# Substitutions in a nanobody against a Pricia antarctica protein

The target is a 2OG-Fe(II) oxygenase superfamily protein from Pricia antarctica.

Target sequence: MEIVPSGERGTNTFYDRENDYLDIHRDIDKCDLTLITCLYSALPPNSANGLLYLYLERQNEDLSSIYADRFWGYRTIALKPGQSILLQGGLVPNGINPMQANHRRIISALCYKRIS

Starting nanobody, numbered sequentially rather than by an antibody scheme: EVQLVESGGGLVQPGGSLRLSCAASGRTDSDFSEAWFRQAPGQEREFVAGINLFFGYTLYADSVRGRFTNSRDNSKNTLYLQMNSLRAEDTAVYYCAALSRPGRRFRTDPDEFDYWGQGTLVTVSS

None of these binders has been made or tested, so all structures and binding effects are predictions.

## Phe32→Asp, Tyr57→His and Phe106→Val

Q: What is the verdict on Phe32→Asp, Tyr57→His and Phe106→Val?

A: Severely detrimental, by prediction, so the starting design remains the parent, the one to build on. In it, Phe32 lies against target Asp23 and Tyr67, Tyr57 meets target Asn19, and Phe106 grazes target Tyr21. The candidate cannot be placed reliably. A new negative charge beside target Asp23 may be responsible, though the substitutions are not separated.

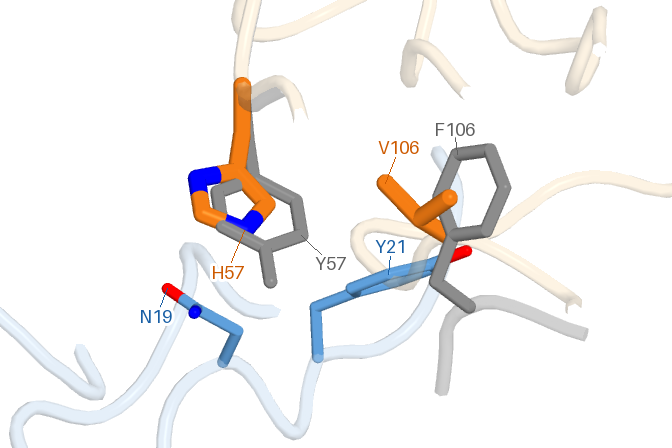
Tyr57→His and Phe106→Val overlaid on the parent's pose near target Asn19 and Tyr21, with old side chains gray, new ones orange and target residues blue. Dashes in these pictures mark polar contacts in a single prediction; the description keeps to bonds found in a majority of the models.

## Phe54→Tyr

Q: If Phe54→Tyr were made, would binding suffer?

A: Yes, predicted binding suffers greatly, and the parent stays. Phe54 in CDR2 nestles among target Ile24, Tyr55, Tyr67 and Arg70, whereas the tyrosine version finds no convincing fit. Only a hydroxyl is added, which suggests that this largely hydrophobic pocket lacks the room or a hydrogen-bond partner for it.

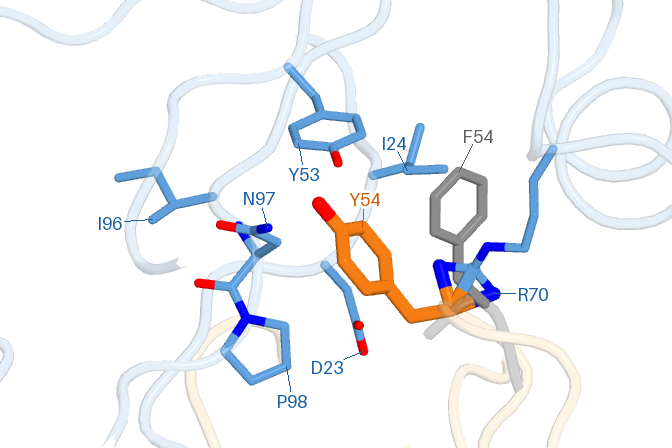
Phe54→Tyr with target residues including Ile24, Arg70 and Ile96.

## Ser33→Thr and Tyr57→Thr

Q: Do Ser33→Thr and Tyr57→Thr make a better or a worse binder?

A: A better binder is predicted, and both are carried forward. Binder position 33 still only brushes target Tyr21, while position 57 trades target Asn19 for Pro98. Binder Phe55 gains contact with target Ile24, and binder Arg104 moves a hydrogen bond from target Thr13 to the Phe14 backbone. The compact, branched threonines may help the loops settle.

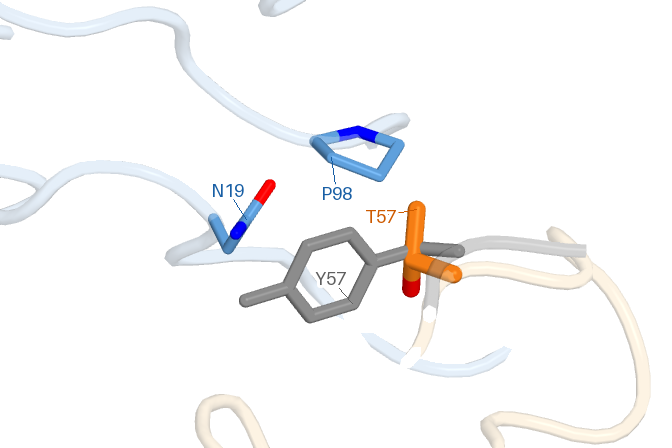
Tyr57→Thr with target Asn19 and Pro98.

## Phe55→Leu, Arg105→Leu and Phe106→Tyr

Q: What do Phe55→Leu, Arg105→Leu and Phe106→Tyr do to binding?

A: They sharply impair modelled binding and are dropped. In the parent, Phe55 touches target Tyr21, Ile24 and Ile96 through Pro98, Arg105 forms salt bridges with target Asp16 and Asp20, and Phe106 hardly engages. No dependable complex emerges for the candidate, plausibly because the leucines supply neither the broad ring nor the positive charge.

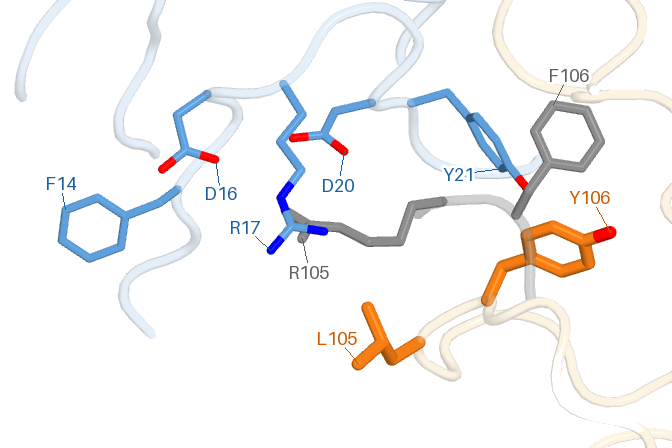
Arg105→Leu and Phe106→Tyr overlaid on the parent's pose near target Asp16, Asp20 and Tyr21.

## Gly103→His, Arg104→Tyr and Arg105→Ser

Q: Do Gly103→His, Arg104→Tyr and Arg105→Ser compromise recognition of the target?

A: Yes, predicted recognition is badly compromised, so the parent stands. Its Gly103 and Arg104 pair backbone to backbone with target Asp23 and Tyr21, and its Arg105 reaches the target's aspartates. The candidate has no trustworthy placement. A side chain at position 103 could crowd that pairing, and losing the arginines probably costs electrostatic attraction.

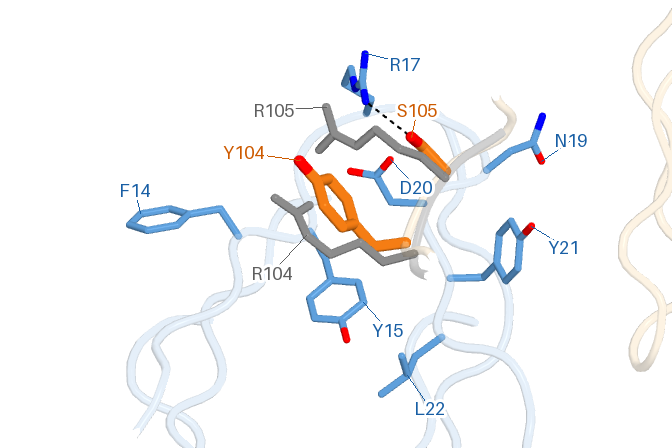
Arg104→Tyr and Arg105→Ser near target Phe14, Arg17, Asp20 and Tyr21.

## Arg104→Pro

Q: How would binding shift if the binder took on Arg104→Pro?

A: It is expected to weaken, and the arginine stays. Proline preserves a backbone hydrogen bond with target Tyr21 but gives up contact with target Thr13 and the bond to the Phe14 backbone. Binder Arg105 takes over that bond, and binder Thr33 bonds to target Tyr21. Apparently this does not make up for exchanging a long, charged side chain for a rigid ring.

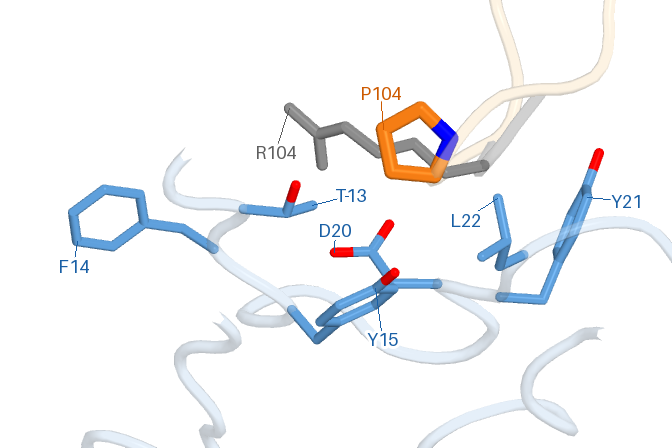
Arg104→Pro near target Thr13, Phe14 and Tyr21.

## Asp29→Ser, Asp31→Arg and Phe106→Leu

Q: What is the verdict on Asp29→Ser, Asp31→Arg and Phe106→Leu?

A: Beneficial in the prediction, making this the new parent. Binder position 29 lets go of target Ser64, while positions 31 and 106 still only skim target Tyr67 and Tyr21. The gains lie elsewhere: binder Asn52 hydrogen-bonds to target Tyr21, and binder Thr57 and Arg104 touch target Asn19 and Tyr15, respectively. Shedding negative charge may suit this aspartate-rich site, but no single substitution can take the credit.

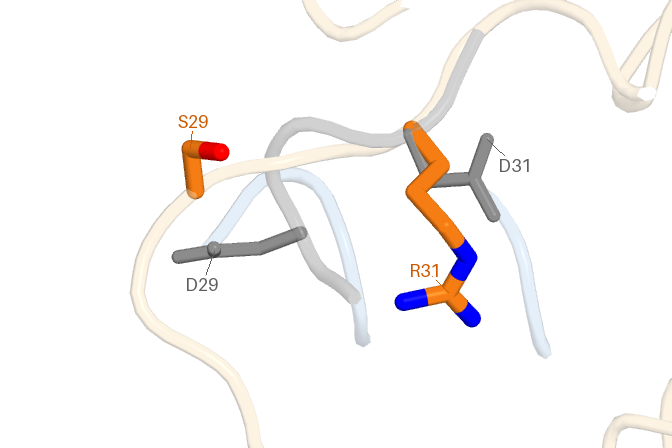
Asp29→Ser and Asp31→Arg, with the old binder overlaid on the new pose and no target residue close enough to draw.

## Leu106→Ile

Q: If Leu106→Ile were made, would binding suffer?

A: No, computed binding holds about steady, and the parent keeps leucine. Where leucine grazes target Tyr21, isoleucine makes a backbone hydrogen bond to it. Binder Leu53 swaps contact with target Tyr67 for a backbone bond to target Arg70. The similar hydrophobic side chains seem interchangeable at this marginal position.

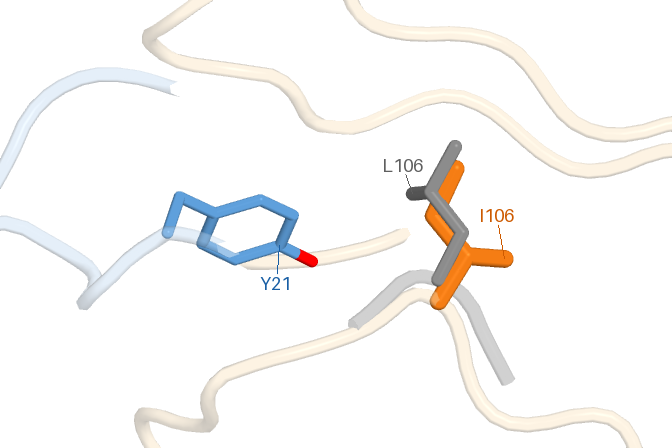
Leu106→Ile beside target Tyr21.

## Pro102→Tyr, Arg105→Lys and Leu106→Trp

Q: Do Pro102→Tyr, Arg105→Lys and Leu106→Trp make a better or a worse binder?

A: A far worse one is predicted, and none is kept. The new aromatic rings add packing against target Tyr21, Leu22 and Asp23. Lysine still touches target Asp20, but loses arginine's salt bridges and its backbone bond to target Tyr21. Binder Arg104 also loses its bond to target Phe14. Positive charge and extra bulk seem unable to replace a well-aligned polar network.

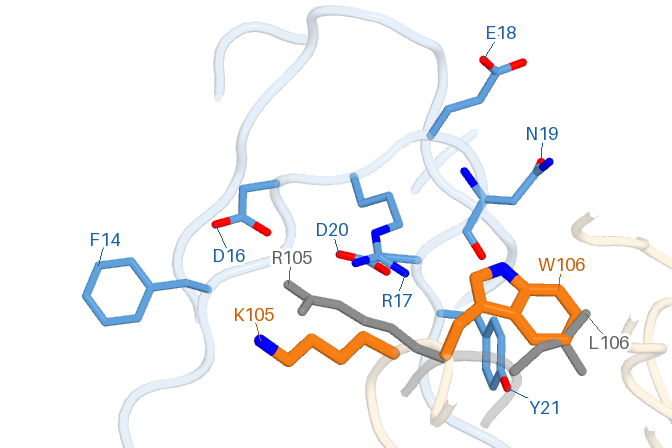
Arg105→Lys and Leu106→Trp near target Asp16, Asp20 and Tyr21.

## Glu34→Met

Q: What does Glu34→Met do to binding?

A: It enhances predicted binding and joins the parent. Neither side chain makes lasting contact with the target, so the effect looks indirect. Neighbouring Thr33 gains hydrogen bonds to target Tyr21 and Asp23, and binder Phe54 reaches target Ile66, although other contacts lapse, including binder Phe32's with target Asp23. Replacing a charge with a hydrophobic side chain may reseat CDR1 or ease repulsion from the acidic site.

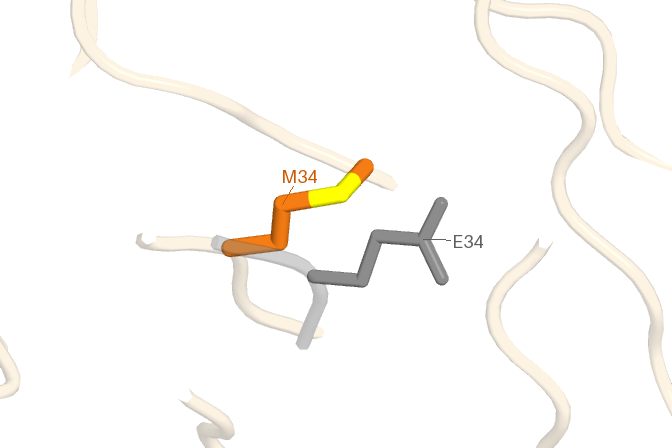
Glu34→Met, with no target residue near enough to draw.

## Phe32→Tyr, Leu53→Trp and Arg105→Asn

Q: Do Phe32→Tyr, Leu53→Trp and Arg105→Asn compromise recognition?

A: Yes, modelled recognition deteriorates greatly, and the parent is unchanged. Binder position 32 leaves target Leu63 and Tyr67, which the bulky Trp53 now contacts instead. Asparagine touches target Asp20 without a salt bridge. The whole binder shifts, and its Asn52 loses the hydrogen bond to target Asp23, so the new packing appears to come at the expense of established anchors.

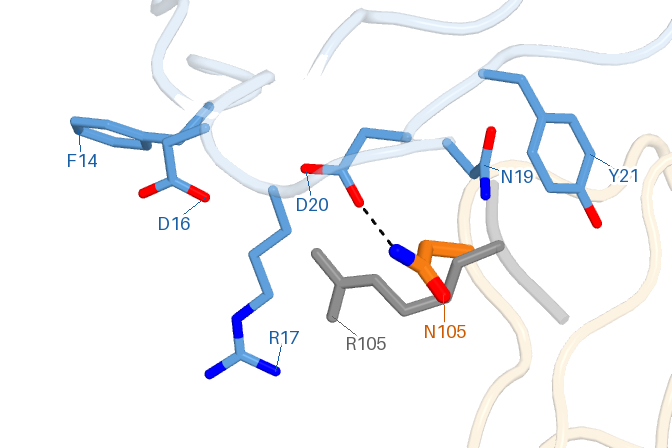
Arg105→Asn near target Asp16, Arg17 and Asp20.

## Phe32→Met

Q: How would binding shift with Phe32→Met?

A: It is predicted to weaken drastically, so phenylalanine stays. The ring rests against Leu63 and Tyr67 on a target helix, while methionine scarcely reaches Tyr67. Binder Phe54 and Phe55 also lose contact with target Ile66 and Ile24, respectively. Hydrophobicity alone seems insufficient: a flat, rigid ring probably fits the helix and supports nearby packing.

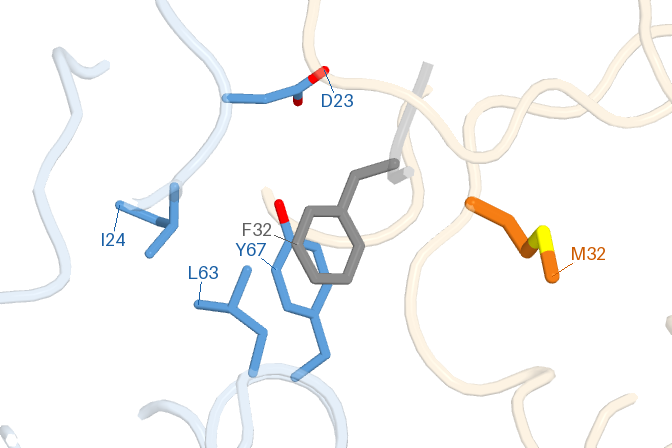
Phe32→Met with target Asp23, Ile24, Leu63 and Tyr67.

## Phe55→Tyr and Pro102→Val

Q: What is the verdict on Phe55→Tyr and Pro102→Val?

A: Roughly neutral by prediction, and neither is adopted. The new tyrosine keeps phenylalanine's contacts and adds hydrogen bonds to the backbone of target Leu22 and Ile96. Valine retains target His25 and also meets Leu22 and Asp23. The added contacts bring no clear gain, perhaps because burying a hydroxyl or losing proline's rigidity offsets them.

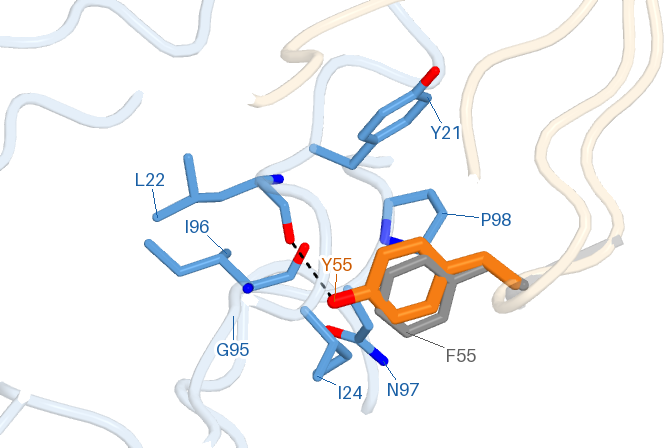
Phe55→Tyr near target Leu22, Ile24, Ile96 and Pro98.

## Thr33→Asp and Pro102→Arg

Q: If Thr33→Asp and Pro102→Arg were made, would binding suffer?

A: Yes, computed binding suffers heavily, and both are discarded. Binder Thr33 hydrogen-bonds to target Tyr21 and Asp23. Aspartate keeps only the Tyr21 bond and sets a negative charge near Asp23, which probably repels it. Arginine lies against target Asp23 without a salt bridge and abandons proline's contact with target His25. Either substitution could contribute.

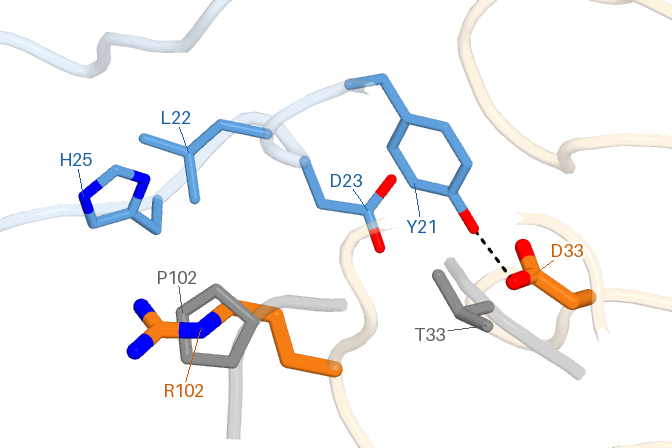
Pro102→Arg and Thr33→Asp with target Tyr21, Leu22, Asp23 and His25.

## Phe32→Leu, Phe54→Gly and Arg105→Met

Q: Do Phe32→Leu, Phe54→Gly and Arg105→Met make a better or a worse binder?

A: A much worse one is expected, and the parent stays. No credible bound arrangement is found. Leucine removes the ring facing the target helix, glycine leaves nothing to fill the pocket around target Ile24, and methionine cannot form a salt bridge with target Asp20. Each loss is a plausible cause.

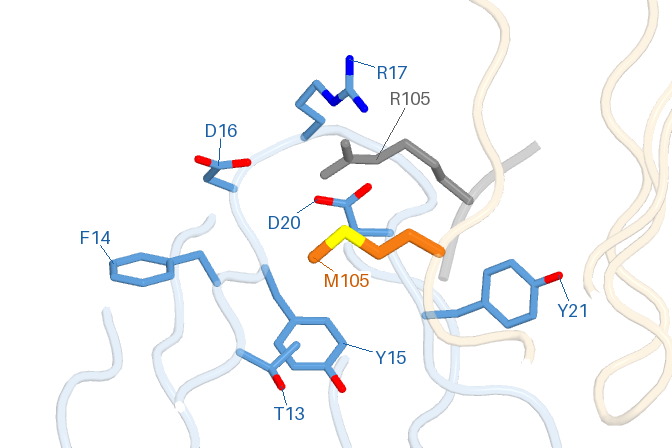
Arg105→Met near target Asp16, Arg17, Asp20 and Tyr21.

## Leu53→Trp and Arg104→His

Q: What do Leu53→Trp and Arg104→His do to binding?

A: They impair predicted binding and are not kept. Tryptophan engages target Tyr67 more fully than leucine does. Histidine retains target Thr13 and the backbone pairing with Tyr21, but loses the bond to target Phe14, perhaps for lack of reach. Binder framework residues Asp73, Asn74 and Ser75 also lose contacts around the target helix, possibly displaced by the larger ring.

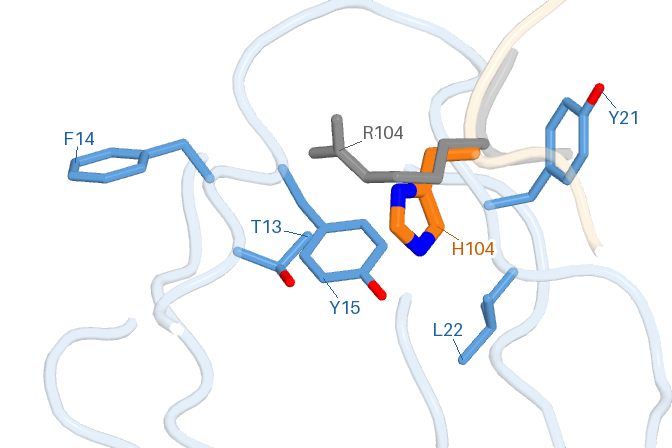
Arg104→His near target Thr13, Phe14 and Tyr21.

## The resulting design

The best design carries Asp29→Ser, Asp31→Arg, Ser33→Thr, Glu34→Met, Tyr57→Thr and Phe106→Leu. It is predicted to bind far better than the start, with a confidently modelled interface.

Final sequence: EVQLVESGGGLVQPGGSLRLSCAASGRTSSRFTMAWFRQAPGQEREFVAGINLFFGTTLYADSVRGRFTNSRDNSKNTLYLQMNSLRAEDTAVYYCAALSRPGRRLRTDPDEFDYWGQGTLVTVSS

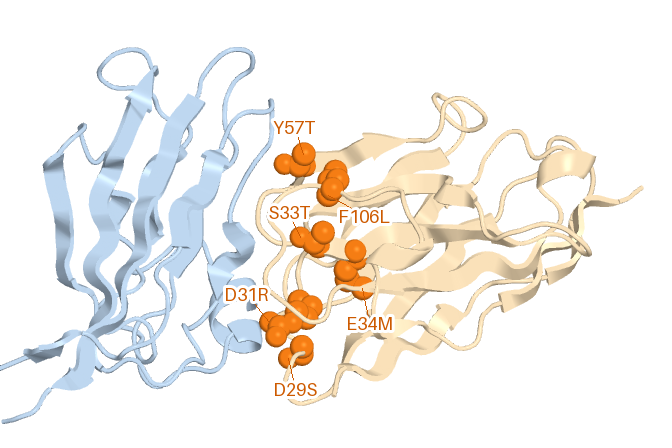
The final complex, with the target pale blue, the binder pale orange and side chains that differ from the start as orange spheres.

## What this target wants from a binder

The predictions favor phenylalanine at binder position 32, against target Leu63 and Tyr67, and at 54, in the pocket around target Ile24. Position 55 suits an aromatic ring beside target Ile96 through Pro98, with tyrosine tolerated alongside Pro102→Val.

They also favor a polar network around target Tyr21 and Asp23, supplied by the binder's small, neutral Thr33 and Asn52 and the backbone of its Gly103 and Arg104. Arginines at binder positions 104 and 105 reach the target's Phe14 backbone and Asp20. Every candidate replacing either fares worse, although Arg105 is never changed alone.

The predictions argue against a hydroxyl on the ring at 54, methionine at 32, acidic residues near target Asp23, and added bulk that costs existing hydrogen bonds. The modelled gains come from preserving the aromatic and arginine anchors while adjusting their surroundings, notably in candidates that remove negative charge from CDR1.